Designing a nanobody against ThiS

The target is the thiamine biosynthesis protein ThiS from Betaproteobacteria.

Target sequence: MSDLITIQTDHGPLQLPAGSTLATALTHILSHAKQDSHSVATAVNGQFVARPARASCPLADGDTVLCFSPITGG

Starting nanobody, numbered sequentially along the chain: EVQLLESGGGEVQPGGSLRLSCAASGFTMSNAPLSWYRQAPGKQREWVSTIISETGILYAESVKGRFTISRDNAKNTLYLQMSSLRAEDTAVYYCATEIESDTDGSPVDFLYWGQGTLVTVKP

Co-folded model of the target and the binder:
């Protein structure tokens, strides 16, 4: 049973269960910075994903997930 | 109340240009990501472009280099300048923003859409 995917993030690769959504991925991506997922904007493979759509956005092996802070450098 | 009103659609020949506007009221435009989406007849709604900040701008690959998103915060208006238009750009174009709806208990996010403006690129 091969149940893992690897996504690429600003903080390096991250392994997740197959079938994970962007909403799930963000809990892992942002946990180290203790940043609220509501405080960032996100894109998957260069495509914007609005906050309400995150739970219905499935990820695939090799996807790139980028987070954007509304306050850059701040 | 939140309102988004798109305008500027119309018929255009291939290679032509149009500028779409989205007048917003009921919220301050600079506080949220602002997006354009489009829906061709019989197809699913597709993301076109988003402005997150003055330097945080995203485009779908299919429109990159041809479309420019911008906003005028003083006028609370979002724009989409479209050039080099193709038949596949024919769609109803919607502006959208993330809205936090406050109910007793907890806020809920949703994506709020305008009524749309039709762009037709004649083959």
């Amino acid at each position: 049973m091969s149940d893992l995917i690897t996504i690429q993030t600003d903080h390096g690769p991250l392994q997740l269960p197959a079938g994970s959504t962007l909403a799930t991925a963000l809990t892992h991506i942002l946990s180290h910075a203790k940043q609220d997922s509501h405080s960032v904007a996100t894109a998957v493979n260069g495509q914007f994903v609005a906050r309400p759509a995150r739970a219905s956005c499935p990820l695939a092996d090799g996807d790139t997930v980028l987070c954007f802070s509304p306050i850059t450098g701040g | 109340e939140v309102q988004l009103l798109e305008s500027g659609g119309g018929e255009v020949q291939p290679g032509g240009s149009l500028r779409l506007s989205c007048a917003a009221s009921g919220f301050t435009m600079s506080n949220a990501p602002l997006s354009w989406y489009r829906q061709a007849p019989g197809k699913q709604r597709e993301w076109v472009s988003t402005i997150i900040s003055e330097t945080g701008i995203l485009y779908a690959e299919s429109v990159k280099g041809r479309f420019t998103i911008s906003r005028d915060n003083a006028k609370n208006t979002l724009y989409l300048q479209m050039s080099s238009l193709r038949a596949e750009d024919t769609a109803v174009y919607y502006c959208a923003t993330e809205i936090e709806s406050d109910t007793d208990g907890s806020p809920v996010d949703f994506l709020y859409w305008g009524q749309g403006t039709l762009v037709t690129v004649k083959p």

All structures and binding outcomes here are computational predictions, not experimental measurements.

1. What does T50S+E98R do to the starting design? Prediction: The mutant ranks far worse, and the start remains the running best. Originally, binder T50 rests against target F48, while binder E98 forms a salt bridge with target R51 and hydrogen-bonds to its backbone. The mutant cannot be placed reliably. Arginine facing arginine suggests repulsion, although either edit could contribute.

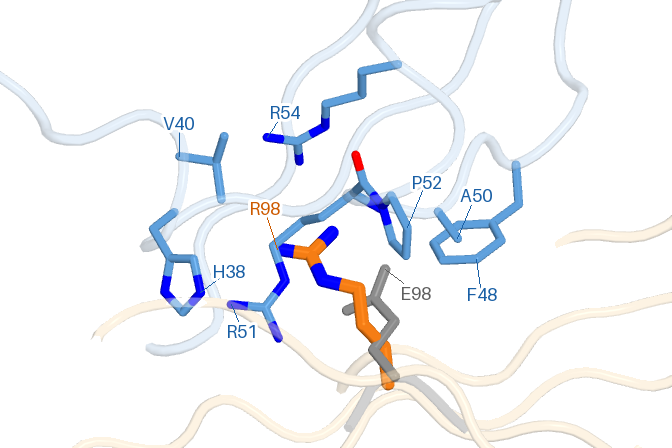
E98R overlaid on the earlier pose near target F48, A50 and R51, with the old side chain gray, the new one orange and target residues blue. Throughout, dashed lines are the polar contacts of just the one model drawn; a bond that most other predictions lack is treated as absent in the text.

2. How does S35R+I52L fare? Prediction: It ranks far worse. Binder S35 only grazes target F48, and binder I52 sits against target A41 and F68. No dependable pose emerges after the edits. A long, charged arginine may not fit where serine did, but leucine's different branching could matter too.

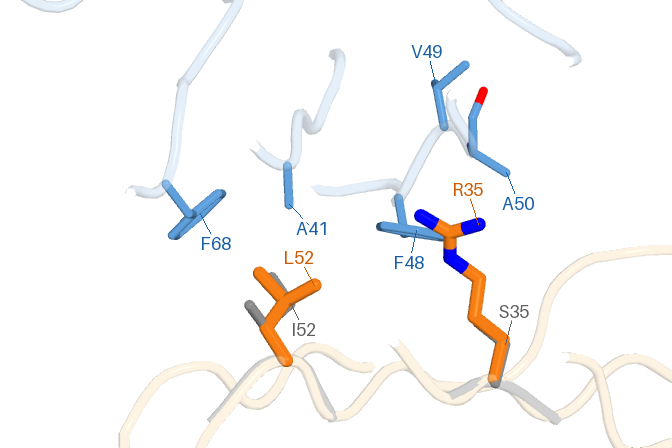
S35R+I52L overlaid on the earlier pose, with target A41, F48 and F68.

3. What follows from L34M alone, in CDR1? Prediction: This mutant ranks better and becomes the running best. Neither leucine nor methionine keeps a steady contact with the target, but binder I52 gains one with target P70. The effect may be indirect, with altered packing inside the nanobody adjusting its loops.

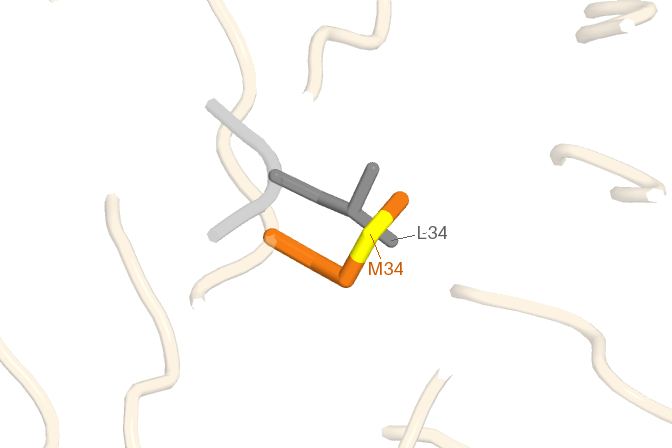
L34M, with no target residue near enough to be drawn.

4. With M34 in place, where does S30M+I52F land? Prediction: It ranks worse. Binder S30 brushes target P70, whereas M30 has no lasting contact. Binder F52 keeps target A41 and F68 and reaches F48, but both it and binder P33 lose target P70. The larger ring may gain one neighbour at the cost of the surrounding fit.

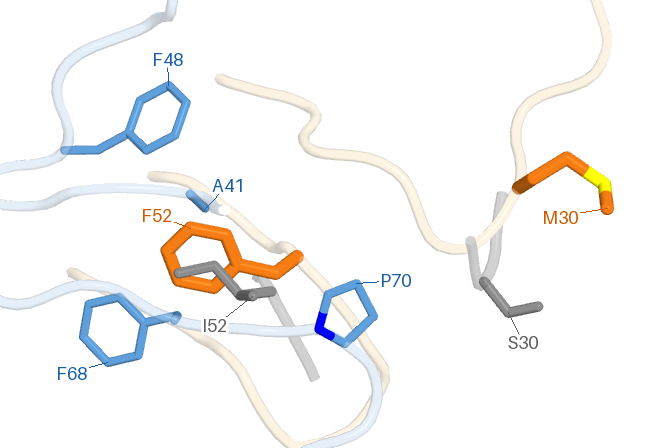
S30M+I52F beside target A41, F48, F68 and P70.

5. How does P33L+I52V compare? Prediction: The pair ranks worse than the running best. Binder position 33 keeps target F48 but trades P70 for A41, while the shorter binder V52 loses target A41 and retains F68 and P70. Both replacements are nonpolar, which suggests that shape matters on this patch as well as hydrophobicity.

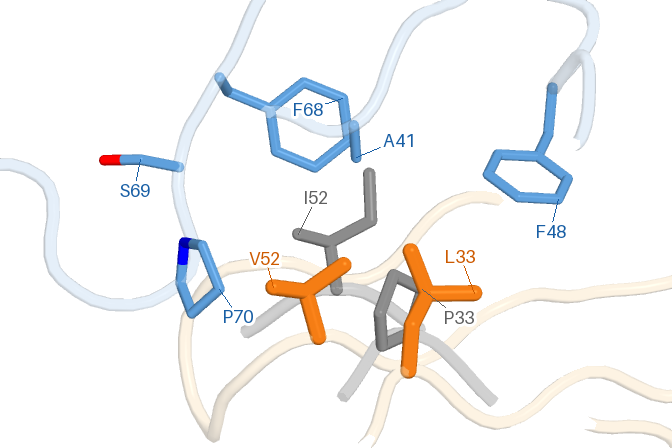
P33L+I52V among target A41, F48, F68 and P70.

6. What happens with T50M+D109Y? Prediction: It ranks far worse. In the running best, binder D109 hydrogen-bonds to target H38 and pairs its charge with target R51, and binder T50 touches target F48. The mutant has no trustworthy pose. Added bulk at either site, or the missing negative charge, could be responsible.

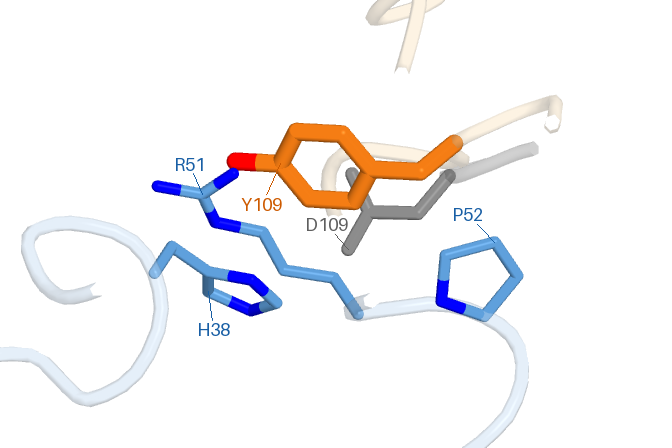
D109Y with target H38, R51 and P52.

7. What is the effect of G56I+E100T? Prediction: The mutant ranks better, and both edits carry forward. In CDR2, binder G56 has no steady contact, but I56 lies against target F68, extending the nonpolar interface. In CDR3, binder E100 only skims target H38, whereas T100 hydrogen-bonds to target R51. Either new contact could help, and their shares cannot be separated.

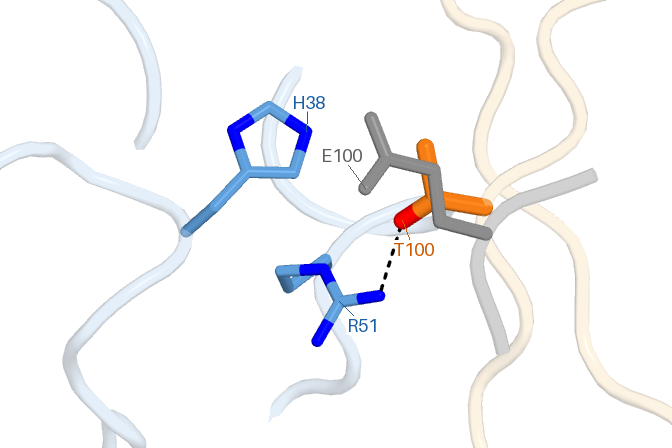
E100T with target H38 and R51.

8. How does the updated design respond to S53R+D109L? Prediction: It ranks far worse with these edits. Binder S53 lightly touches target P70, and binder D109 engages target H38, R51 and P52. The mutant's placement is uncertain. Leucine can supply neither aspartate's hydrogen bond nor its salt bridge, and the new arginine may crowd the interface edge.

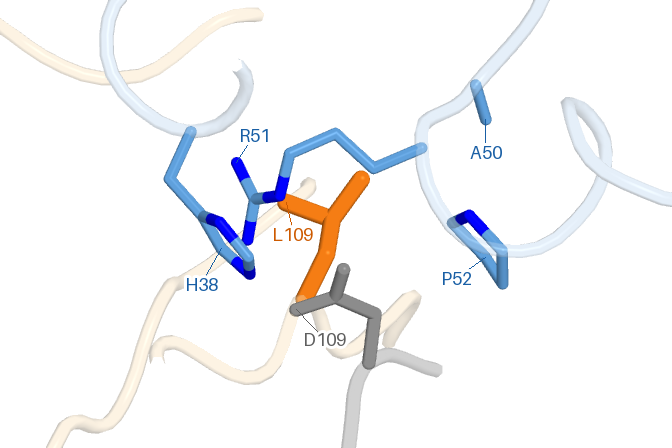
D109L overlaid on the earlier pose near target H38, R51 and P52.

9. What about D109H by itself? Prediction: This single edit ranks worse. Histidine preserves the hydrogen bond to target H38 and the packing against target H38, R51 and P52, and binder E98 gains contact with target P52. The salt bridge from position 109 to target R51 disappears, however, making lost charge pairing the likely cost.

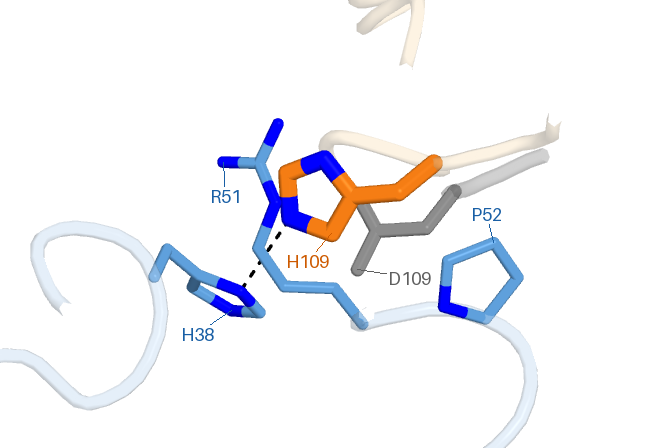
D109H beside target H38, R51 and P52.

10. Where does M29I+F110S rank? Prediction: Worse than the running best. Binder position 29 has no stable target contact before or after, and position 110 only grazes target P52 in both. These contacts explain little, but neighbouring binder D109 loses its salt bridge to target R51. One of the replaced side chains may help hold CDR3 in position.

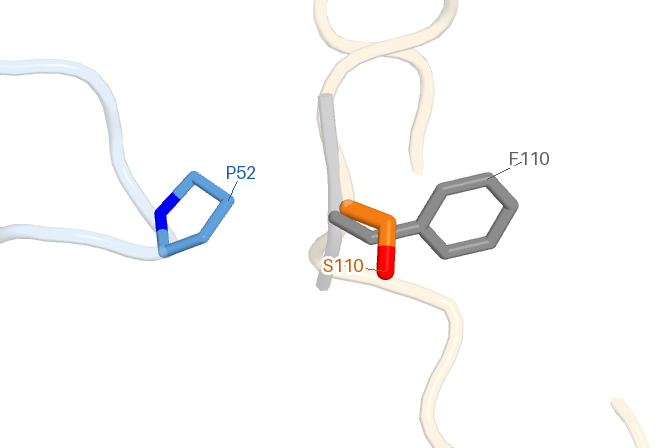
F110S near target P52.

11. What comes of T50I+E98R? Prediction: The mutant ranks far worse. Binder T50 and E98 normally meet target F48 and R51 respectively, and no reliable complex emerges once they change. Mutant 1 behaves alike with another residue at position 50, casting suspicion on the shared charge reversal without isolating it.

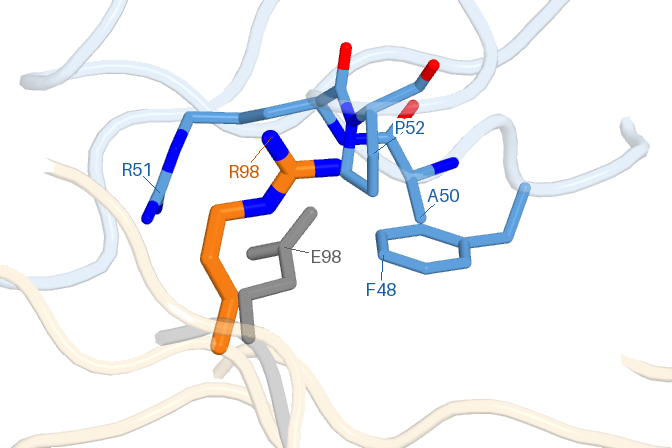
E98R overlaid on the earlier pose by target F48, A50, R51 and P52.

12. How does S35R+I56R perform? Prediction: It ranks far worse. Charged side chains replace binder S35, at the edge of target F48, and binder I56, against target F68, leaving the pose unresolved. Partly burying arginine on this nonpolar surface is probably costly. Both mutants containing S35R fare poorly, though neither tests it alone.

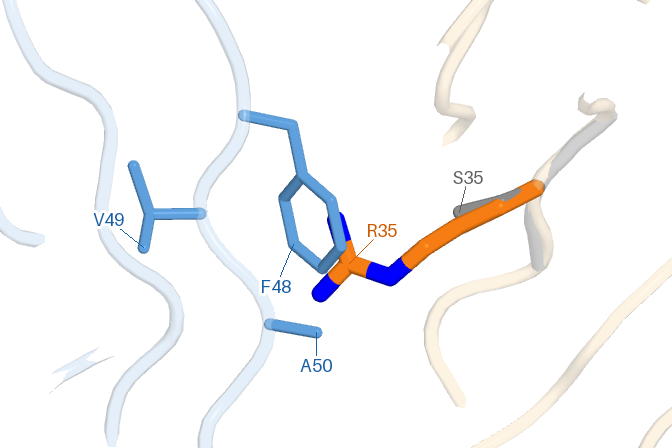
S35R overlaid on the earlier pose near target F48, V49 and A50.

13. What does S53A+E98Y bring? Prediction: A design that ranks far worse. It has no convincing pose, so the old contacts are the only guide. Binder S53 makes marginal contact with target P70, while binder E98 holds both the side chain and backbone of target R51. Losing that acid seems the likelier cause.

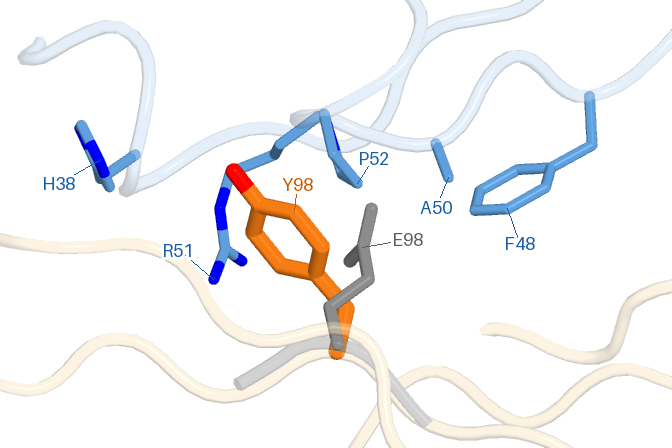
E98Y overlaid on the earlier pose, with target F48, A50, R51 and P52.

14. How does L58W+E98M turn out? Prediction: This pair ranks far worse, and the nanobody sits differently on the target. Binder position 58 leaves target F48 for N45, G46, T64 and L66. Binder M98 touches target F48 and A50 but has none of glutamate's links to target R51. The new packing apparently does not make up for the original arrangement.

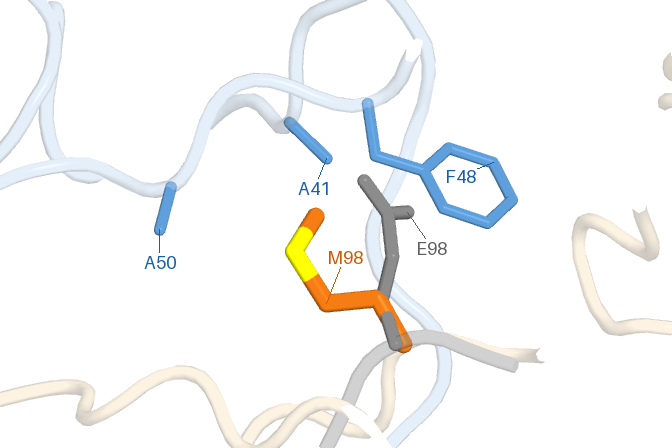
E98M near target A41, F48 and A50, with the old binder overlaid on the new pose.

15. What happens when CDR2 receives T50N+L58F? Prediction: The result ranks far worse. Binder T50 and L58 both lean on target F48, and the mutant finds no dependable placement. A more polar amide and a larger ring may spoil the fit around that phenylalanine, even with CDR3 unedited.

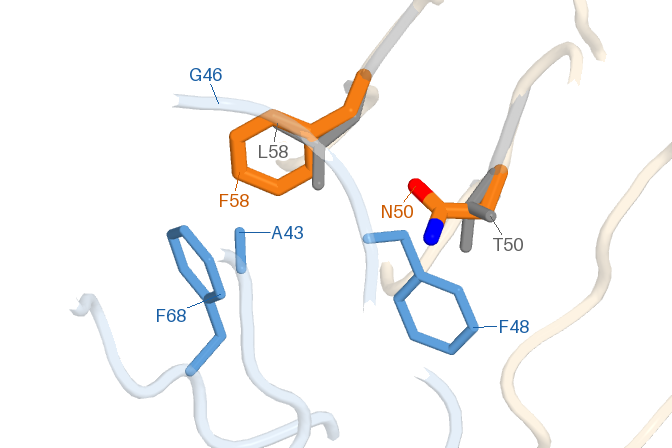
T50N+L58F overlaid on the earlier pose by target A43, G46, F48 and F68.

16. What does E98W do on its own? Prediction: It ranks far worse, with no reliable pose. Here the effect belongs to binder position 98 alone. Tryptophan cannot reproduce glutamate's salt bridge to target R51, and its bulk probably fits poorly beside target A50 and the R51 backbone.

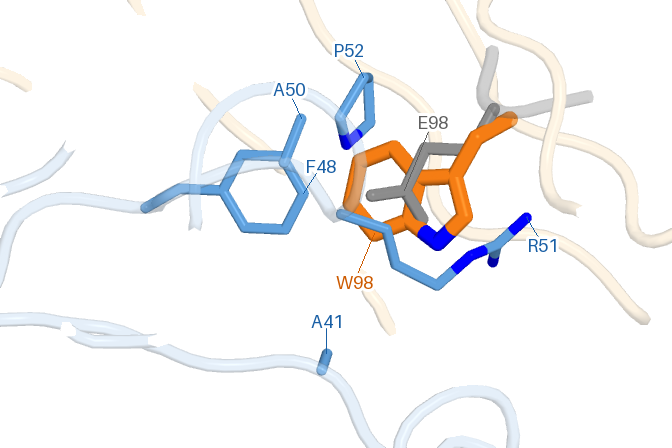
E98W overlaid on the earlier pose among target F48, A50, R51 and P52.

17. Where does E98D+D109S stand? Prediction: It ranks better and becomes the running best. Binder D98 keeps glutamate's interactions, adds a backbone hydrogen bond to target R51 and reaches target P52. Binder S109 still touches target R51 and P52 but gives up the salt bridge and the hydrogen bond to target H38. Elsewhere, binder P107 meets target H38, binder L111 gains target P52, and binder P33 shifts from target P70 to I71. The shorter acid may let CDR3 settle closer, offsetting the lost bonds.

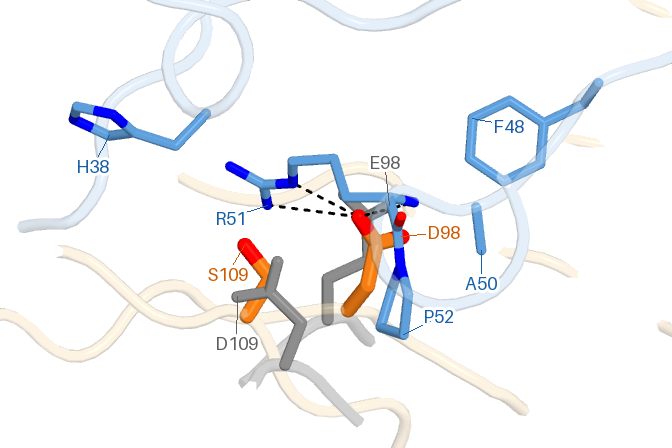
E98D+D109S with target H38, F48, A50, R51 and P52.

18. What if D98E is made while S109 stays? Prediction: The mutant ranks far worse, so D98 is kept. Glutamate retains the salt bridge to target R51 but loses the extra backbone hydrogen bond. Binder T100 also loses its hydrogen bond to target R51, and binder P33 and L111 part from target I71 and P52 respectively. With charge unchanged, side-chain length appears decisive, at least alongside S109.

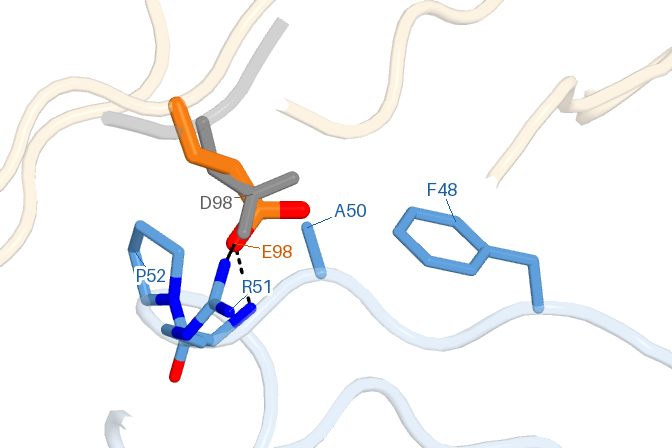
D98E beside target F48, A50, R51 and P52.

The overall best is mutant 17, carrying L34M+G56I+E98D+E100T+D109S. It ranks far better than the start, and its interface is predicted with confidence.

Final sequence: EVQLLESGGGEVQPGGSLRLSCAASGFTMSNAPMSWYRQAPGKQREWVSTIISETIILYAESVKGRFTISRDNAKNTLYLQMSSLRAEDTAVYYCATDITSDTDGSPVSFLYWGQGTLVTVKP

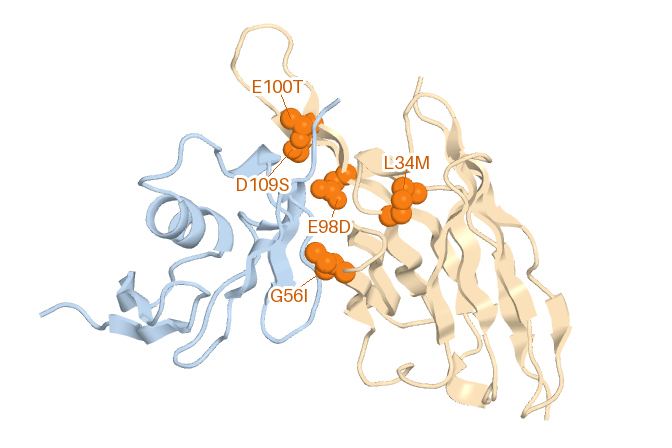
The whole final complex, with the target pale blue, the binder pale orange and side chains that differ from the start as orange spheres.

What does ThiS want from a binder? Around target R51, the predictions favor an acid at binder position 98, specifically aspartate when position 109 is serine. Binder T100 adds a hydrogen bond from a small polar side chain, while binder P107, S109 and L111 cover target H38 and A50 to P52. A second acid at 109 appears useful beside E98, but the best design does without it.

On the nonpolar patch around target F48 and F68, the predictions favor closely fitted, mostly hydrophobic side chains. Binder P33, W47, T50 and L58 surround target F48, and binder I52, I56 and L58 cover target F68. Methionine is preferred to leucine at binder position 34, despite making no steady target contact.

The predictions argue most clearly against replacing the acid at binder position 98 with a positive or bulky neutral residue. They also discourage arginine at 35 or 56, aromatic rings at 52 or 58, replacing T50, and large residues at 109, although most of that evidence comes from paired edits.